Researcher: The target is a protein-glutamate methylesterase from an Acidobacteriota bacterium, and the binder is a 63-residue minibinder.

Target sequence: MRSTNADDPSRKPARDVKNGKRKLKRVPGRAATRYYDVVAIGASAGGLNALTELLRPISGDFPAILVVQHLDPTHESHMAELLSRRTRIHVKQAEHGEAILPGSVYIAPPDEHLLVGPGTVQLAHSQLVHFSRPSIDLMFESVAGMYGSRSIGVILSGSNRDGSVGIRTIKEAGGTTIAQEPATAHFATMPQAAISTGCVDFVVPIGEIGNLLRDLCAGKRQRHE

Starting design: MSEEEFRFVAEVFVKAQELKQKLRDLRESGGDEEVIRMLEEIIRELEEFLERAKREHFEEGRR

Computed backbone of the complex, before any changes:
């Protein structure tokens, strides 16, 4: 039996999230009725490939993107450089106190928590008992608190459960939540854990997430502070 | 707010989240009520600080 994947050009994602599982519902051709300031993305094992796929259709005039990519035991340390060579959007390692600008991707440095203040990057160095460093949960909590309904939280491939608490917080703050369809993830544990919270609005194959993000953000920022 | 002040606020934020997770764990396990109340108080104070810092930063950005 052929298990279809993103290669099927007639496939349309559609579905309300129910019980933490299901295909997203997409409203084709509709201008966005809300706008977003920030897209926050968490990934772990398999994350480089997933991020590369997600970012492929994204360029130019797009909300700022914040990324926590866990290093696996091999301690990959040059994610911003790797992604910059593989994508059409400006990618950099985040610096404390810098402005968060549309059209850029900010990657959490090694051993720093990536957080947000009003329009700025904040980095915290504390090693904590309940959180990895960097932590997807802490980034999502910070983004939810600062941006509320103007935030999107995205969970991609990974082998732990970081992000599940934070994705709920983004949802409760009125933000939009997306998880990579586990069948398309090299490591399904992380997206599956997020889906199991019941707080994920869209479960989407990796090849479709970038297009979903473009669709959600298609309403241009008319007034952005 | 200076870079050092932003760093301090960021560190307070992550510590507050850690305490909130500890509180959640204690409630789920039926932990000591006095410890729970003490954590609730500390967390409230930290969140009030964070909320003031957020408001001041927003007001500065509007100037």
């Amino acid at each position: 039996m052929r298990s279809t994947n993103a290669d099927d050009p007639s496939r349309k994602p559609a579905r309300d999230v129910k019980n933490g599982k299901r295909k997203l519902k997409r409203v084709p051709g509709r201008a966005a009725t809300r706008y977003y300031d920030v897209v926050a993305i968490g990934a772990s094992a398999g994350g480089l490939n997933a991020l590369t796929e997600l970012l492929r259709p994204i360029s130019g005039d797009f909300p700022a993107i914040l990324v926590v990519q866990h290093l696996d035991p091999t301690h990959e340390s040059h994610m911003a450089e790797l992604l910059s060579r593989r994508t059409r959007i400006h990618v950099k390692q985040a610096e404390h106190g810098e402005a968060i600008l549309p059209g850029s991707v900010y990657i959490a440095p090694p051993d720093e928590h990536l957080l947000v203040g009003p329009g700025t990057v904040q980095l915290a160095h504390s090693q904590l008992v309940h959180f990895s460093r960097p932590s997807i949960d802490l980034m999502f909590e910070s983004v939810a608190g600062m941006y509320g309904s103007r935030s999107i939280g995205v969970i991609l491939s990974g082998s732990n459960r970081d992000g599940s608490v934070g994705i709920r917080t983004i949802k409760e703050a009125g933000g939009t939540t997306i998880a990579q369809e586990p069948a398309t993830a090299h490591f399904a544990t992380m997206p599956q854990a997020a889906i199991s919270t019941g707080c994920v609005d869209f479960v989407v194959p990796i090849g479709e997430i970038g297009n979903l993000l473009r669709d959600l953000c298609a309403g241009k920022r008319q007034r952005h502070e | 707010m200076s870079e050092e002040e932003f760093r301090f606020v960021a560190e307070v934020f992550v510590k507050a989240q850690e305490l909130k997770q500890k509180l959640r764990d204690l409630r789920e396990s039926g932990g000591d009520e006095e410890v729970i109340r003490m954590l609730e108080e500390i967390i409230r104070e930290l969140e009030e600080f964070l909320e003031r810092a957020k408001r001041e930063h927003f007001e500065e950005g509007r100037r």

How does this design sit on the target?

Modeller: The prediction cannot place it with any confidence. All structures here are computed rather than measured, and each effect on binding reflects how a structure prediction model rates the interface.

Researcher: Call the best design at any point the parent. What does K22M do in the binder's first helix?

Modeller: Predicted affinity is far higher, and this candidate becomes the parent. The binder now has a defined position, with M22 against target H130. Methionine keeps a long, flexible side chain but drops lysine's charge, which plausibly makes it a better neighbour for the histidine ring.

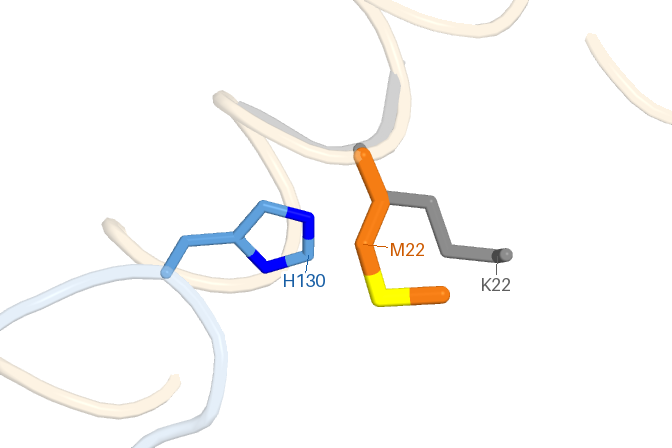
K22M beside target H130, with the old side chain in gray, the new one in orange and the target in blue. Only one of the repeated predictions is pictured each time, with dashes for its possible hydrogen bonds; the discussion ignores those that don't recur across predictions.

Researcher: What about E3D+E18R, in the same helix?

Modeller: The pair scores far below the parent. Binder E3 rests against target H96, while E18 lies along the target's L128, V129 and H130 loop, hydrogen bonding to the backbone of the latter two and to the H130 side chain. With the replacements, the binder has no reliable placement. Arginine cannot accept hydrogen bonds as glutamate does, though the shortening at position 3 may also contribute.

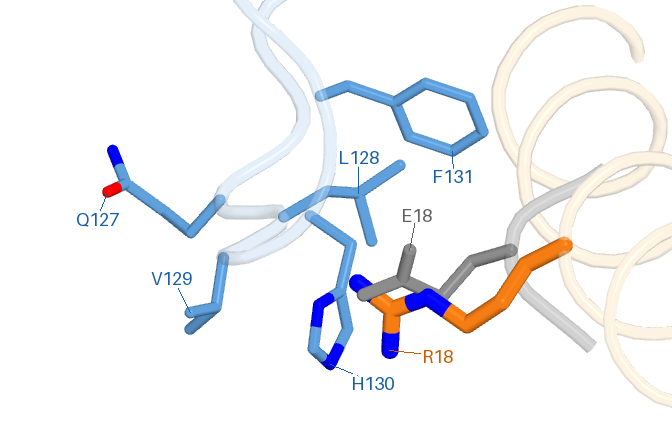
E18R with target Q127, L128, V129, H130 and F131.

Researcher: How does R7M fare, early in that helix?

Modeller: It is expected to hurt considerably. Methionine touches target H96 just as arginine does, while a backbone hydrogen bond between binder F6 and target Q122 disappears. Losing the positive charge may matter, but the contacts do not clearly explain so large a drop.

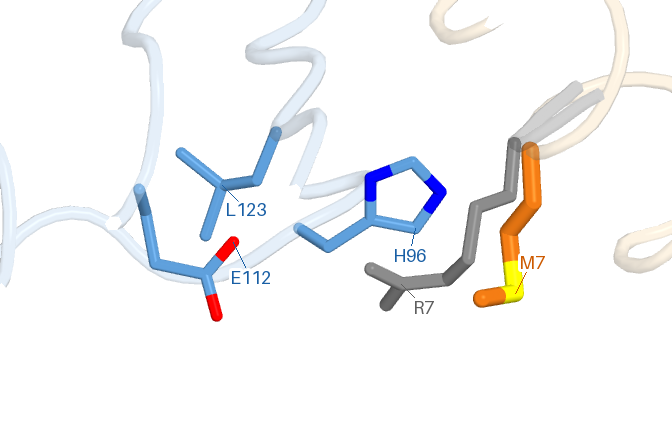
R7M with target H96, E112 and L123.

Researcher: And E11Y, one turn along?

Modeller: The modelled interface deteriorates sharply. Binder E11 sits against target A124 and hydrogen bonds to the backbone of H125 and S126, as well as the S126 side chain. With tyrosine, no clear binding position emerges. A bulky ring probably cannot reproduce the carboxylate's hold on this loop.

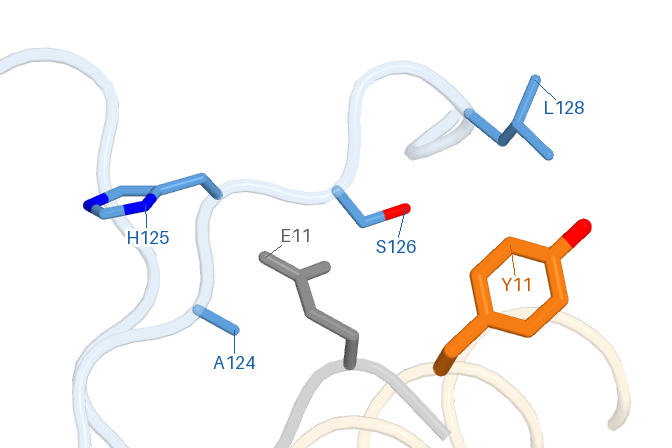
E11Y with target A124, H125, S126 and L128.

Researcher: What happens with E18I?

Modeller: Predicted affinity is much lower, and the binder's placement becomes uncertain. Isoleucine could in principle lie against target L128 and V129, but its side chain cannot make glutamate's hydrogen bonds. That suggests nonpolar contact is not enough here.

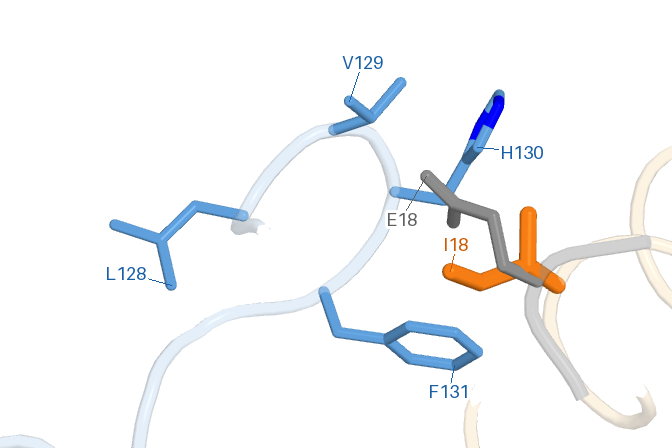
E18I with target L128, V129, H130 and F131.

Researcher: How does F13I+E18V compare?

Modeller: It scores far below the parent, with no dependable pose. Binder F13, midway along the first helix, normally covers target L115, E141 and S142. This candidate removes both that ring and the hydrogen-bonding group of binder E18, so neither replacement can be blamed separately.

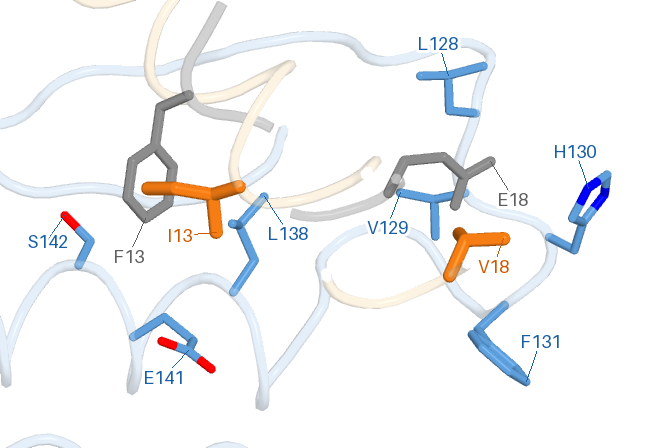
F13I+E18V with target L128, V129, H130, F131, L138, E141 and S142.

Researcher: What about Q17F+H57M, one replacement in each helix?

Modeller: Together they are expected to hurt greatly, although the binder stays docked. Binder F17 keeps glutamine's contacts with target F131, L138 and E141 and adds D137, while M57 meets target P118 as histidine does. Elsewhere, binder F13 reaches target L138, and target S126 gains a contact with binder V14 and a hydrogen bond with E18.

Against that, binder E11 loses its bond to the S126 backbone, and target Q122 loses its backbone hydrogen bond with binder F6 and its contact with A10. The helix may shift into a poorer fit despite the added contacts.

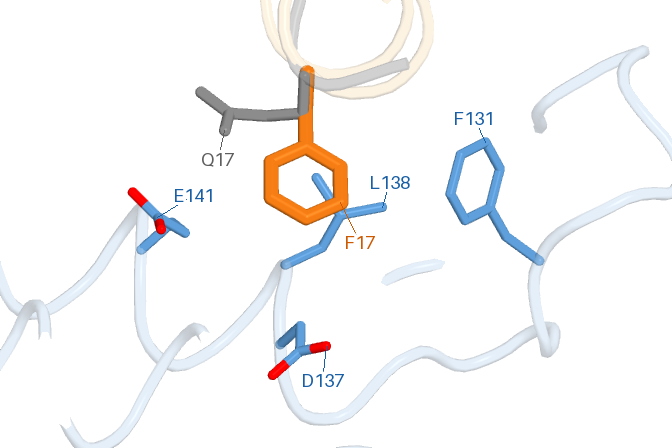
Q17F with target F131, D137, L138 and E141.

Researcher: What does R7E do?

Modeller: Predicted affinity is far lower. In the parent, R7 leans on target H96; with glutamate, the binder finds no settled position. Repulsion from nearby target E112 is one possibility. Since neutral methionine also fares poorly, arginine itself seems to contribute something.

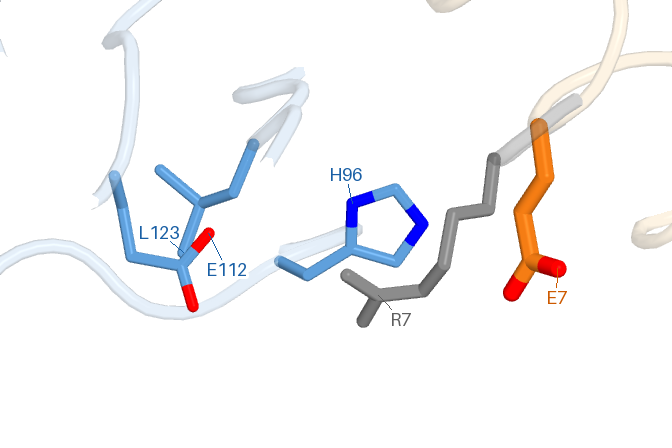
R7E with target H96, E112 and L123.

Researcher: And the adjacent pair A10I+E11D?

Modeller: The modelled interface deteriorates severely, leaving no trustworthy pose. Binder A10 fits against target Q122, where isoleucine may be too large. Aspartate keeps the charge of binder E11 but may fall short of target H125 and S126. Either could account for the result.

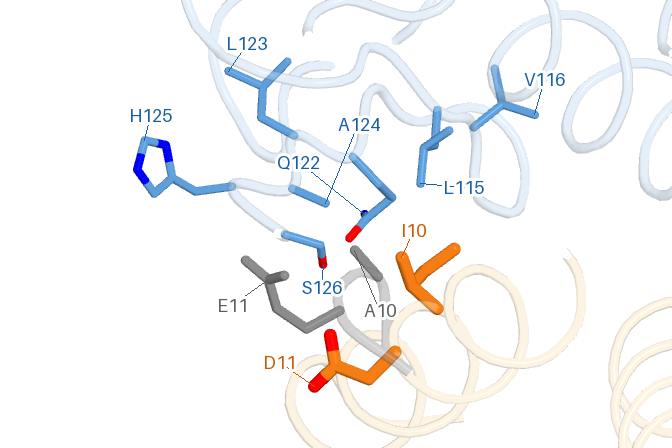
A10I+E11D with target L115, V116, Q122, L123, A124, H125 and S126.

Researcher: How does E11M fare?

Modeller: It scores well below the parent, and its placement is unresolved. Methionine has roughly glutamate's reach but lacks the oxygens that bond to target H125 and S126. Taken with tyrosine and aspartate, this suggests the position needs both the carboxylate and the length.

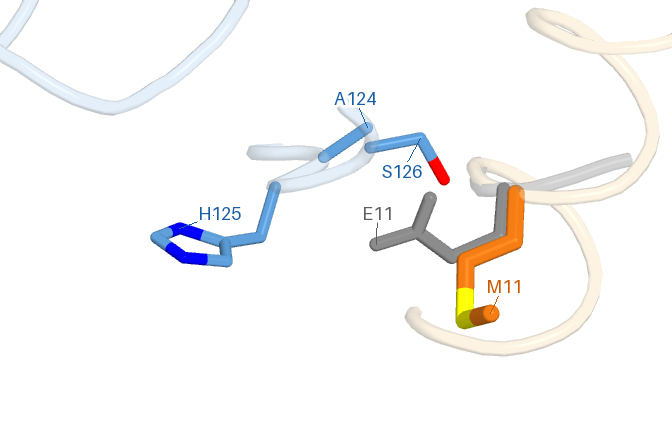
E11M laid onto the parent's pose, with target A124, H125 and S126.

Researcher: What about V14F?

Modeller: It is expected to hurt badly. Binder V14 sits at the centre of the binding face, among target H113, L115, A124, L128 and L138. With phenylalanine, the prediction no longer settles on an arrangement. The likely reason is that the ring overfills a mostly hydrophobic hollow that suits valine.

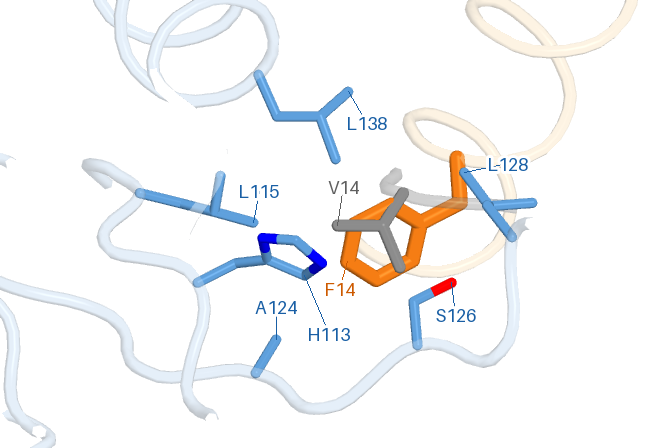
V14F with target H113, L115, A124, S126, L128 and L138.

Researcher: And F13Y?

Modeller: Predicted affinity is much lower. Tyrosine still touches target L115 and S142 and adds a hydrogen bond to the S142 backbone, while binder R7 gains a salt bridge with target E112. However, binder positions 13 and 17 both lose contact with target E141, and the backbone bond between binder F6 and target Q122 goes. The hydroxyl may cost more in packing and lost hydration than the new bonds repay.

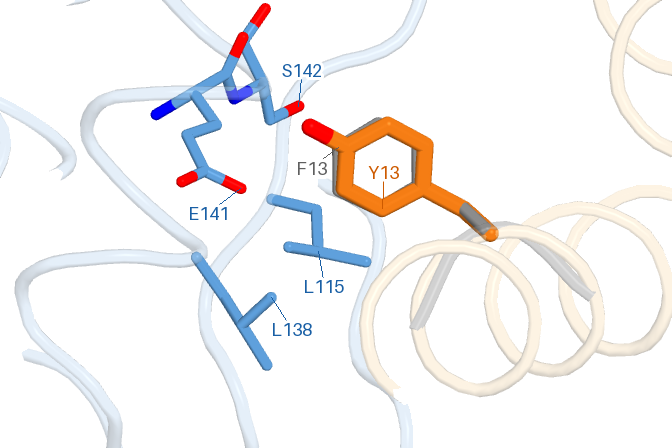
F13Y with target L115, L138, E141 and S142.

Researcher: What happens with E18S?

Modeller: The modelled interface deteriorates greatly, and the binder cannot be placed reliably. Serine can hydrogen bond, but it is uncharged and probably too short to bridge target V129 and H130. Like arginine, isoleucine and valine, it lacks glutamate's extended carboxylate.

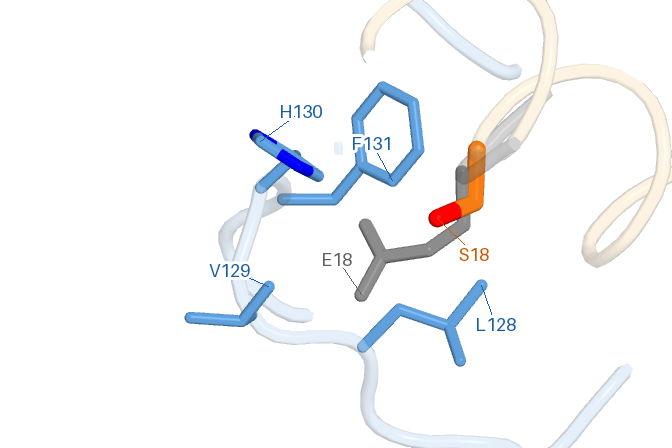
E18S with target L128, V129, H130 and F131.

Researcher: How does F58E+G61M compare, in the second helix?

Modeller: It scores above the parent and takes its place. Binder F58 only grazes target P118, whereas E58 rests against it, presumably through its methylene groups. M61 brushes the same proline, where glycine makes no consistent contact, and binder H57 gains target T120. Better coverage of this edge may explain the gain, but neither replacement is isolated. The backbone bond between binder F6 and target Q122 is lost here too, so its loss alone is unlikely to explain the earlier drops.

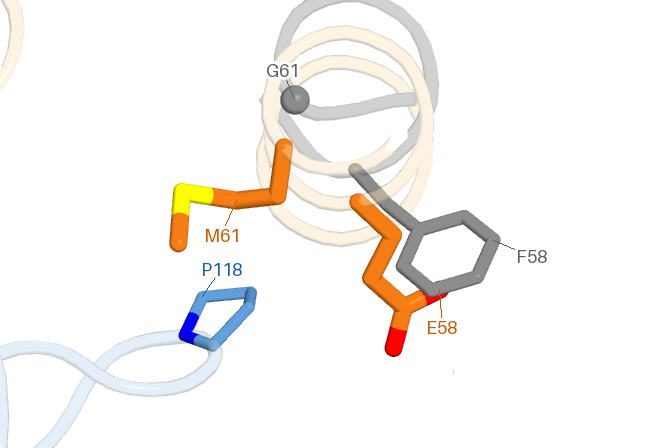
F58E+G61M with target P118.

Researcher: What does F6I do, in the first helix?

Modeller: It is expected to help, and it is carried forward. Binder F6 contacts target H96, G97 and T120, whereas I6 contacts H96 and Q122. Binder A10 also trades target Q122 for A124. The smaller, branched side chain may let the helix seat more comfortably.

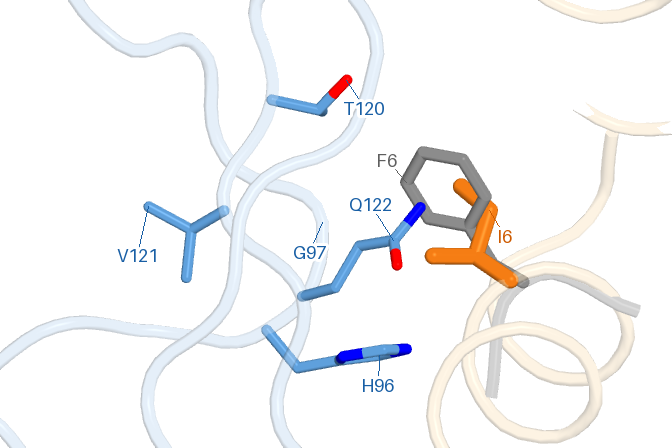
F6I with target H96, G97, T120, V121 and Q122.

Researcher: Which candidate is best overall?

Modeller: The one carrying F6I+K22M+F58E+G61M. It scores far above the start and has a confidently predicted interface.

Its sequence: MSEEEIRFVAEVFVKAQELKQMLRDLRESGGDEEVIRMLEEIIRELEEFLERAKREHEEEMRR

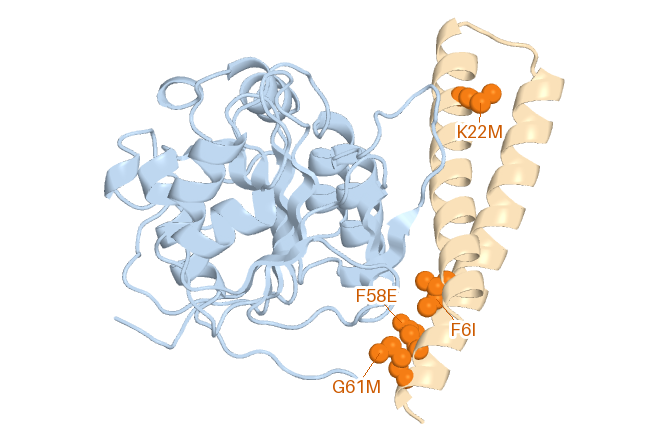
The whole final complex, with the target in pale blue, the binder in pale orange and the side chains that differ from the start as orange spheres.

Researcher: So what does this target want from a binder?

Modeller: The predictions favor a first helix with glutamates at 11 and 18, hydrogen bonding to the target loop from H125 to H130. Between them, they favor a compact valine at binder position 14 and phenylalanine at 13. Arginine is preferred at 7, where in the best design it meets target H96, E112 and the L123 backbone. Isoleucine suits position 6 and methionine suits 22, although M22 is not among that design's direct contacts. On the second helix, H57 and E58 cover target P118, with E58 and M61 supported only as a pair.

The predictions argue against removing either first-helix carboxylate at 11 or 18, putting a ring at 14, adding a hydroxyl at 13, or giving up the positive charge at 7. Extra bulk at 10 or 17 is also suspect, though that evidence comes only from paired replacements.